Side-chain recognition between a nanobody and a YqcC-like protein

The target is a YqcC-like domain-containing protein from Succinivibrionaceae: MHDINKISAILDEIEHELQALEHWGGEKKRPRAQAFLSTAPFCIDTMEFHQWLEYVLVAKMRQMIKEGKPLPSKMLLHTAAQEYWRGNWAKYRKLIGVLRKLDECFK

The starting binder is a nanobody (VHH) of 116 residues: QLQLVESGGGLVQAGGSLRLSCTASGSTRLMGWFRQGPGKEREFVAVIFVSSGLKYYVDSVKGRFTISRDNAKNTLYLQMNSLKSEDTAVYYCAASPPSSNNLSYWGKGTRVTVSS

Here is the predicted structure of the unmutated complex.
């Protein structure tokens, strides 16, 4: 059984770091519906990685927690984040660290 | 303007193998393969990050297809083994420029037909 309060706090940290990076778009910047139909990992062909974090990962995880649904058994975000922001690790170091914390909750 | 030229498509019997190639005219950050079967929407097949070699595959091709890259030749490969009729499609090479993760450059495609 996952620690729901710990996971919720980490999702809040992800939101906070995205806001600090000026990447949190809210409803105003939400991608078009067709972007969410992507079959590629992280919707890599239709949205930026920070948009996938906000509109897919955080949104879905918060909905699942609210509805009492089972959370995923695996989480492998930090390696992808390192690749997506290769060359910019100093700017994204805090956010990458928070994503590693999330992964660790899903050993 | 980054250009992508695919090759290697053709007719092959079910259970057979085929290797697709895609040569890029310049530097890339992300390269991948997508496919579009008759009457279907384009779907993801595989992707590779050029610098690290990190790879992702759609579940239906895992264990059968291998994505790889020859960095010296700027050439992307898709080794397709144990081909099935469901793999019949036009296969498209896609790439991002070094400054982006957006797959904004696309080849014209190469046709693969898997006969029973």
């Amino acid at each position: 059984m996952h620690d729901i309060n710990k996971i919720s706090a980490i999702l809040d940290e992800i939101e906070h770091e995205l806001q600090a990076l000026e990447h949190w778009g809210g409803e105003k910047k939400r991608p078009r519906a067709q972007a969410f139909l992507s079959t590629a990992p992280f919707c890599i062909d239709t949205m930026e990685f920070h948009q996938w974090l906000e509109y897919v990962l955080v949104a879905k995880m918060r909905q699942m927690i609210k509805e009492g649904k089972p959370l995923p058994s695996k989480m492998l975000l930090h390696t992808a984040a390192q690749e997506y922001w290769r060359g910019n690790w100093a700017k994204y170091r805090k956010l990458i660290g928070v994503l590693r914390k999330l992964d660790e909750c899903f050993k | 303007q980054l250009q992508l030229v695919e090759s290697g498509g053709g007719l092959v019997q079910a259970g057979g193998s085929l290797r697709l190639s895609c040569t890029a005219s310049g530097s890339t950050r992300l390269m991948g393969w997508f496919r579009q079967g008759p009457g279907k929407e384009r779907e993801f097949v595989a992707v590779i990050f050029v610098s690290s070699g990190l790879k992702y595959y759609v579940d239906s091709v895992k264990g059968r297809f291998t994505i790889s890259r020859d960095n010296a030749k700027n050439t992307l490969y898709l080794q397709m083994n144990s081909l099935k009729s469901e793999d019949t499609a036009v296969y498209y090479c896609a790439a991002s420029p070094p400054s982006s993760n957006n797959l904004s450059y696309w080849g014209k495609g190469t046709r693969v037909t898997v006969s029973s």

The site comprises two stretches of the target. One, from T39 to F49, is mostly loop and mixes nonpolar residues with the acidic D45 and E48. The other runs from helical T79, A80, E83, Y84 and W85 into a loop bearing R86 and N88. Binder F34, F44 and Y56 rest against the first stretch, while binder R29, F49 and S51 meet the second. Numbering is sequential along each chain and follows no antibody scheme.

All structures, and the effect of every replacement, are computed rather than measured. Each mutant is compared with the baseline, the best design up to that point.

The first mutant, L103Y, replaces a binder leucine that lies against target D45. In this model, it appears to leave the binder worse at binding. No reliable bound arrangement emerges, so the tyrosine's contacts are unknown, though its ring may be too bulky here.

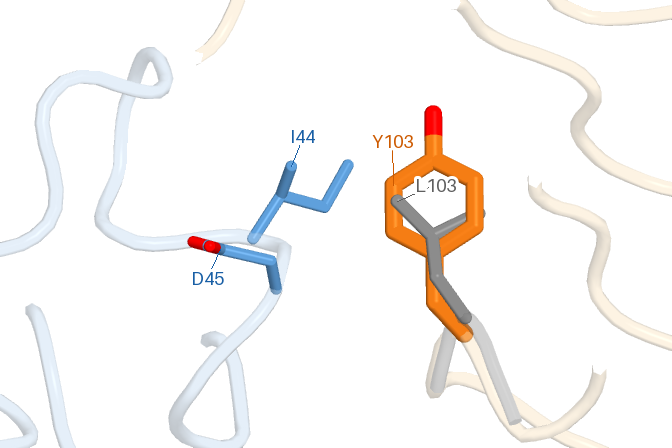
Binder L103Y beside target I44 and D45, with the old side chain gray, the new one orange and target residues blue. Here and below, any dashes link polar atoms that lie close in one sampled model; the description keeps to bonds found in a majority of the models.

F49I removes the binder's aromatic ring from against target E83 and Y84. Per the model, this probably lowers affinity. The mutant cannot be placed on the target with confidence; one possibility is that branched isoleucine fails to reproduce the flat packing surface of phenylalanine.

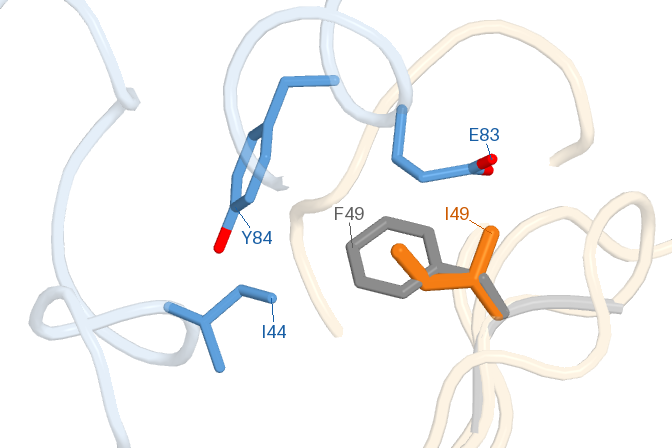
Binder F49I, laid onto the earlier design's pose, with target I44, E83 and Y84.

Binder L30 touches target I44. If it undergoes L30Y, the complex is predicted to form about as readily. Tyrosine keeps the I44 contact, which seems not to require leucine, although binder N101 loses its hydrogen bond to the backbone of target Y84.

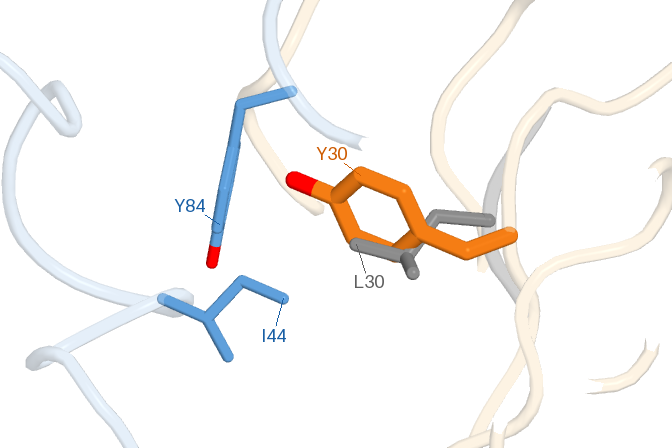
Binder L30Y with target I44 and Y84.

L54R puts a positive charge in place of a binder leucine resting on target T79. With it, the modelled binder grips about the same. Arginine retains T79 and forms a salt bridge with target E83, while binder Y56 loses contact with target F42. The cost of stripping water from the charges may cancel their attraction.

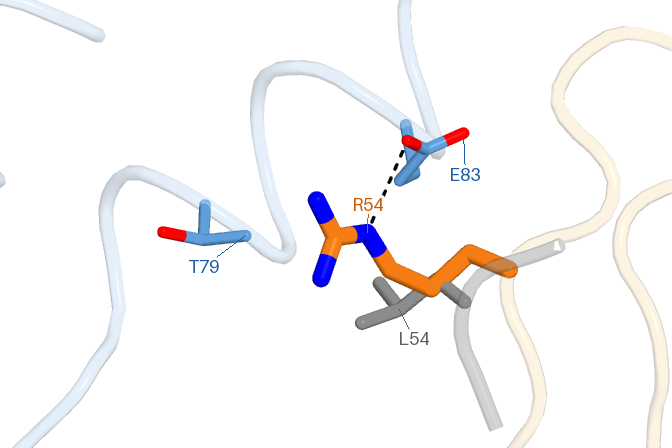
Binder L54R with target T79 and E83.

L54T exchanges the same leucine on target T79 for a small polar residue. Once it is made, the binder is expected to hold about as tightly as the baseline. Threonine trades T79 for packing and a hydrogen bond with target E83, and binder F44 no longer packs against target T39. The exchange appears roughly even.

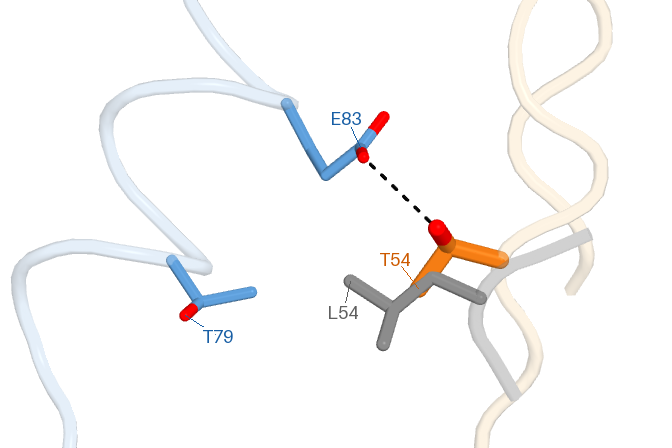
Binder L54T with target T79 and E83.

N102G removes a binder side chain that only grazes target E48. In this model, binding appears no better or worse. Glycine is just as marginal a neighbor of E48, which suggests that the asparagine contributes little.

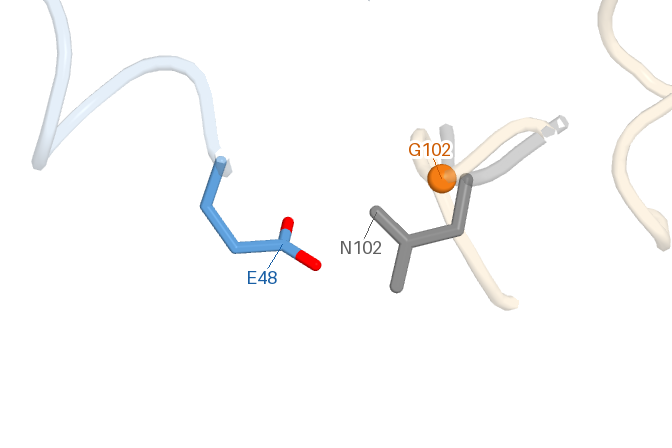
Binder N102G with target E48.

S51D introduces an acid where a binder serine leans on target R86. Per the model, it probably does not alter affinity. Aspartate also lies against R86 but forms no salt bridge, so proximity of opposite charges seems insufficient here.

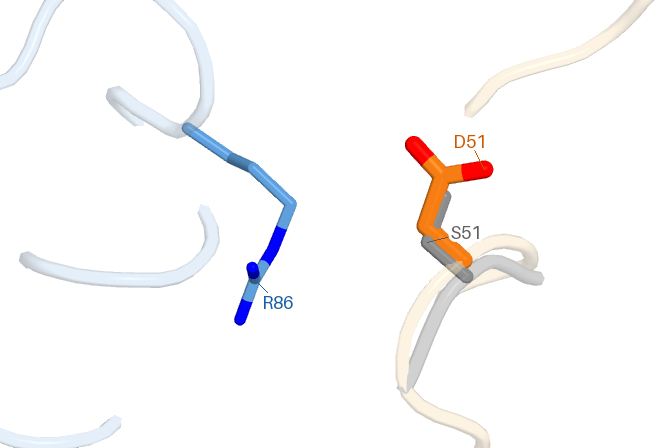
Binder S51D with target R86.

N102R puts a long, basic side chain in place of the binder asparagine at the fringe of target E48. The complex is predicted to form far more readily, and this mutant becomes the baseline. Arginine lies along target D45, T46 and M47. Its neighbors engage as well: binder S100 and the backbone of N101 hydrogen-bond to target E48, and binder L103 pairs backbone to backbone with target I44. Binder L54 loses contact with target T79. Arginine's reach and charge probably suit this acidic loop and help seat the adjoining binder segment.

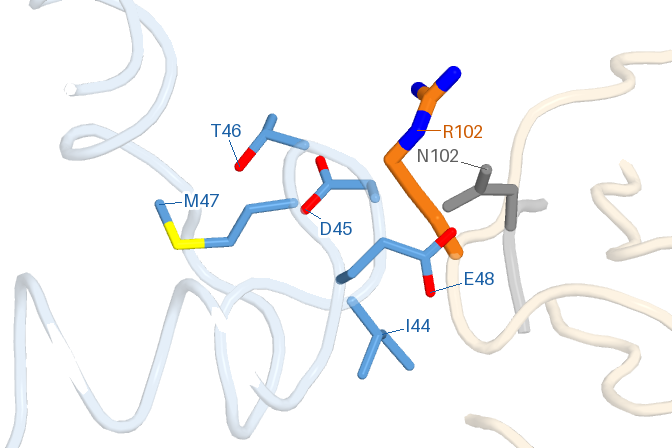
Binder N102R with target I44, D45, T46, M47 and E48.

R102H replaces the arginine spanning target D45, T46 and M47. With histidine, the modelled binder grips worse. The ring reaches target M47 and E48 but gives up D45 and T46, consistent with a need for length, positive charge or both.

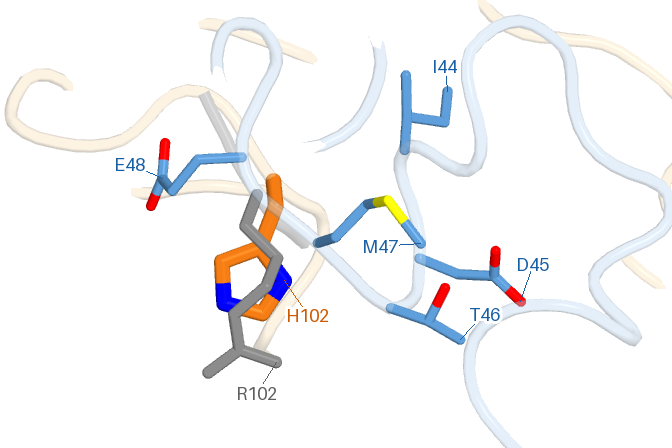
Binder R102H with target I44 through E48.

Binder L54 now rests on target E83, and L54D makes it acidic. The binder is expected to hold about as tightly as the baseline. Aspartate sits close to the like charge of E83, while binder R102 gains contact with target E48. Any repulsion is apparently small or offset.

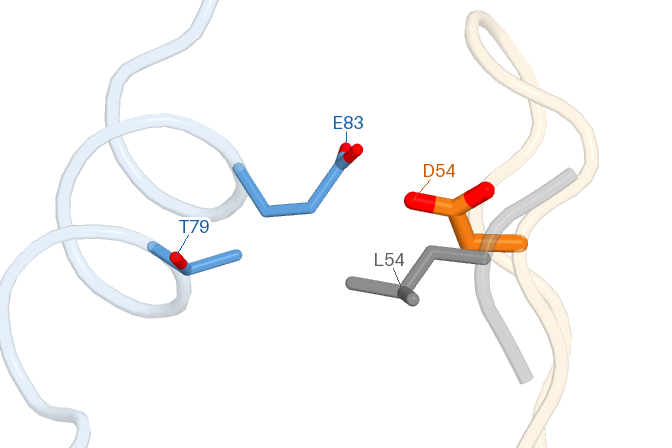
Binder L54D with target T79 and E83.

N101T alters a binder asparagine that touches target Y84, hydrogen-bonds to its backbone, and uses its own backbone to bond with target E48. In this model, the replacement appears to improve binding, and it joins N102R in the baseline. Threonine gives up the bond to Y84 but keeps the other contacts, adds hydrogen bonds to E48 and the backbone of target F49, and packs against that phenylalanine. Binder L30 also reaches target Y84, and binder R102 reaches E48. A hydroxyl held close to the main chain seems well spaced for these polar partners.

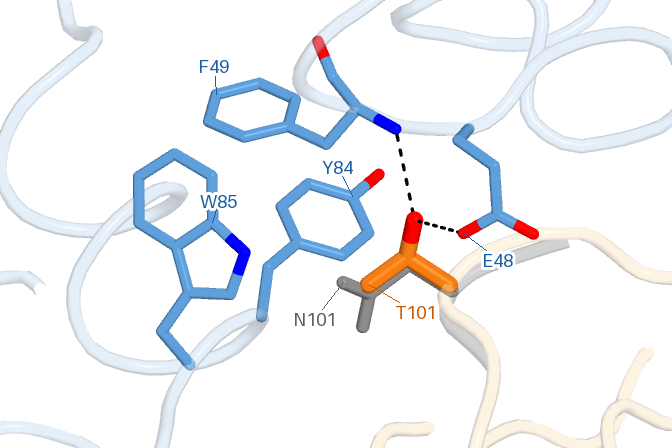
Binder N101T with target E48, F49, Y84 and W85.

S52G removes a binder hydroxyl at a position that hydrogen-bonds to target E83. Per the model, it probably boosts affinity, and it too is carried forward. Glycine makes no lasting target contact, but binder S51 now bonds to E83 through both backbone and side chain, and binder V50 meets target R86. Binder F44 loses its packing against target T39. Glycine's small size or flexibility may let the loop settle into a better fit.

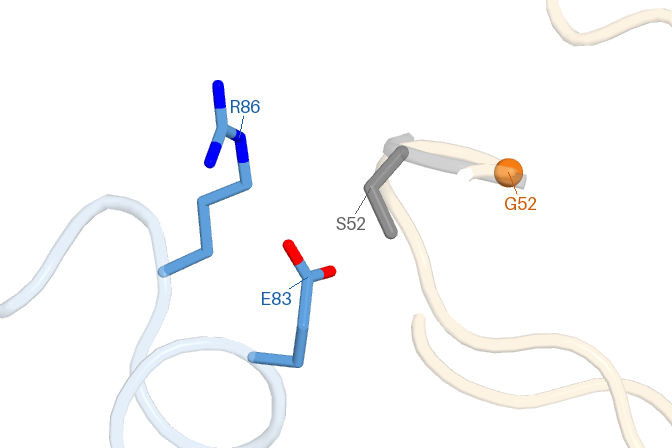
Binder S52G with target E83 and R86.

S51G strips the neighboring binder serine, which bonds to target E83 and leans on R86. The complex is predicted to form as readily as before. Glycine only brushes those residues, and the contacts do not explain why losing the bonds costs so little.

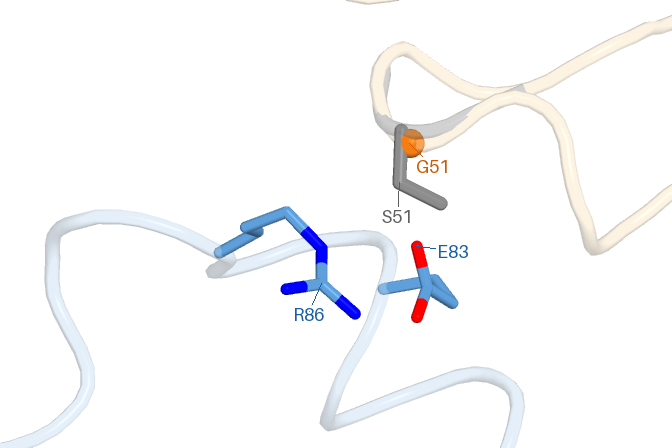
Binder S51G with target E83 and R86.

T101R replaces the binder threonine that bonds to target E48 and the F49 backbone and touches Y84. With arginine, the predicted grip is worse. The main-chain bond to E48 survives, but threonine's other hydrogen bonds give way to one with the Y84 backbone, alongside packing against target Y84 and W85. Binder L30 loses Y84, while binder F44 regains its packing against target T39. Like asparagine, arginine seems to miss the polar partners that threonine reaches.

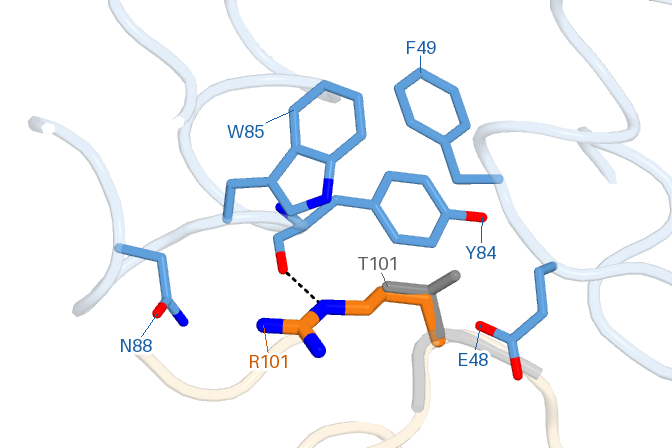
Binder T101R with target E48, F49, Y84, W85 and N88.

L54E changes a binder leucine that by now touches target T79, A80 and E83. Once it is made, the binder is expected to hold more loosely than the baseline. Glutamate retains only E83; binder S51 loses its bonds to that residue, and binder V50 leaves target R86. Charge alone is a doubtful explanation, since aspartate is tolerated on an earlier baseline. The longer acid may be more disruptive, or the rearranged loop more dependent on leucine.

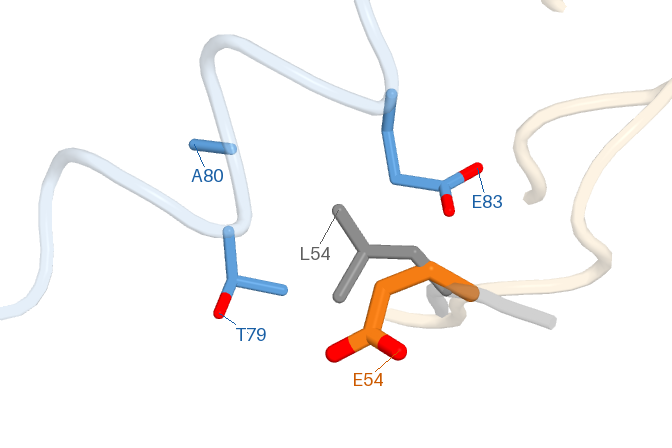
Binder L54E with target T79, A80 and E83.

S100R replaces a binder serine hydrogen-bonded to target E48. In this model, it appears to leave binding no better or worse. Arginine lies against E48 and forms a salt bridge, apparently worth no more than the original contact.

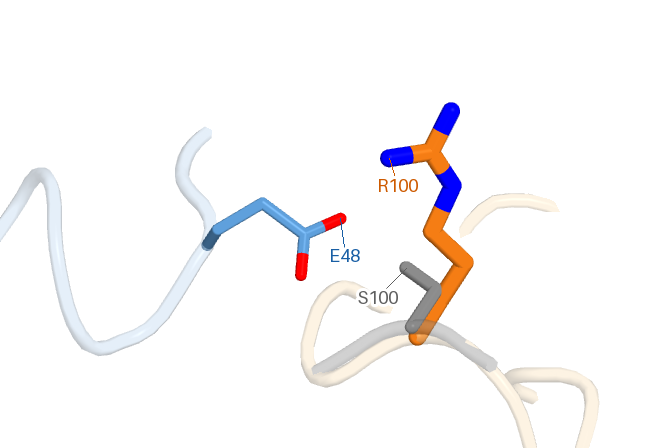
Binder S100R with target E48.

S100G instead removes the side chain of this serine bonded to target E48. Per the model, affinity probably does not change. Glycine scarcely reaches E48, suggesting that a polar contact from this position is dispensable.

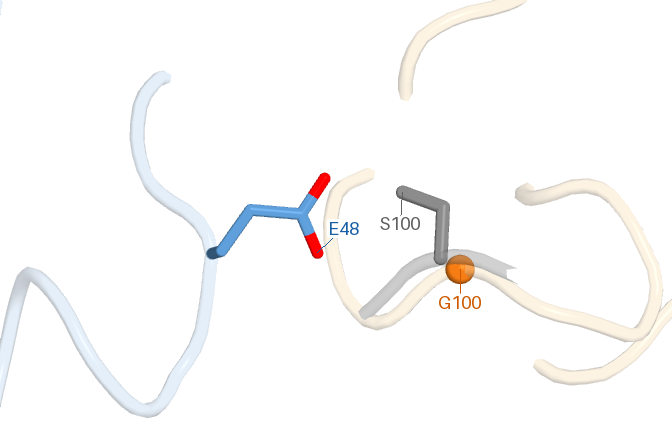
Binder S100G with target E48.

Binder R29 hydrogen-bonds to the backbone of target Y84 and R86. If it undergoes R29Y, the complex is predicted to form about as readily. Tyrosine keeps these bonds, adds one to the backbone of target E83 and rests against Y84. Binder F44 regains packing against target T39, but binder S51 loses its backbone bond to E83, so gains and losses may balance.

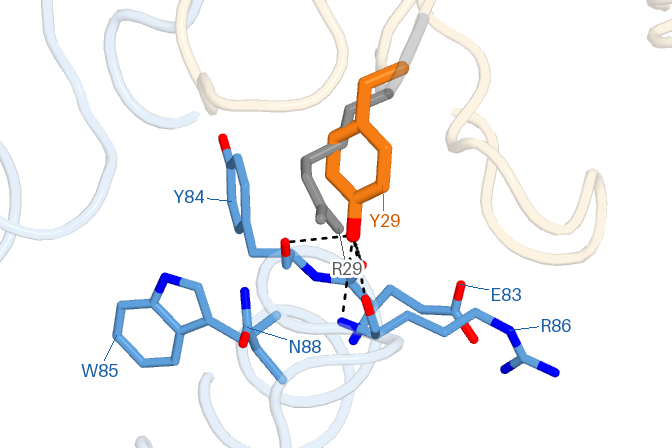
Binder R29Y with target E83, Y84, W85, R86 and N88.

L30P puts proline in place of the binder leucine touching target I44 and Y84. With it, the modelled binder grips about the same. Proline preserves both contacts, suggesting that nonpolar surface matters more here than exact shape.

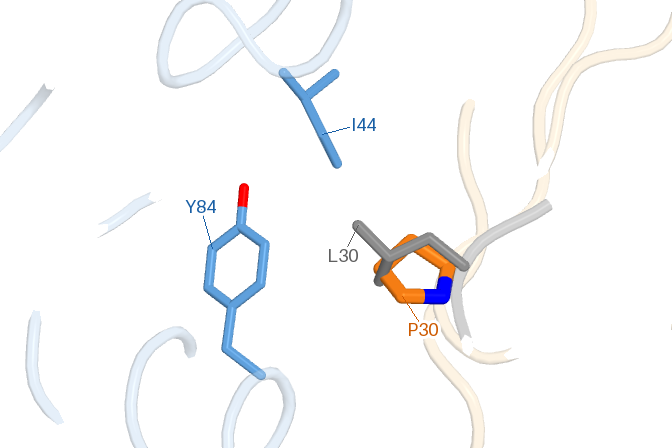
Binder L30P with target I44 and Y84.

The best design of the series, predicted to bind far better than the start, is S52G+N101T+N102R: QLQLVESGGGLVQAGGSLRLSCTASGSTRLMGWFRQGPGKEREFVAVIFVSGGLKYYVDSVKGRFTISRDNAKNTLYLQMNSLKSEDTAVYYCAASPPSSTRLSYWGKGTRVTVSS

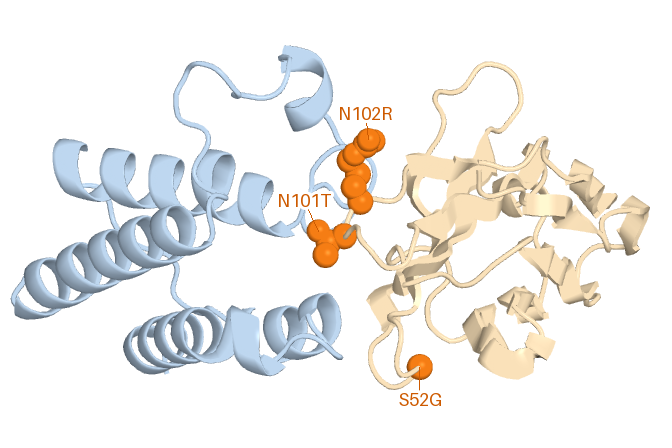
The whole final complex, with the target pale blue, the binder pale orange and the side chains that differ from the start as orange spheres.

The predictions favor a binder that fits closely along the target's I44 to F49 stretch. Arginine at binder position 102 gives the largest gain, lying along the acidic loop. Threonine at 101 supplies a compact hydrogen-bonding group for target E48 and the F49 backbone. Near target E83, glycine is favored at binder position 52, probably for what it allows its neighbors to do. Binder F49 and L103 are best kept, as is L54 once that glycine is present. Binder F34, F44, Y56 and W106 add aromatic packing against the target loop, though their importance is untested.

Binder positions 29, 30, 51 and 100 tolerate the replacements tried, and new salt bridges from 54 or 100 bring no predicted benefit. The predictions disfavor tyrosine at 103, isoleucine at 49, histidine in place of R102, arginine at 101 and glutamate at 54. Against this target, they favor positive charge where it comes with close packing and a well-seated backbone.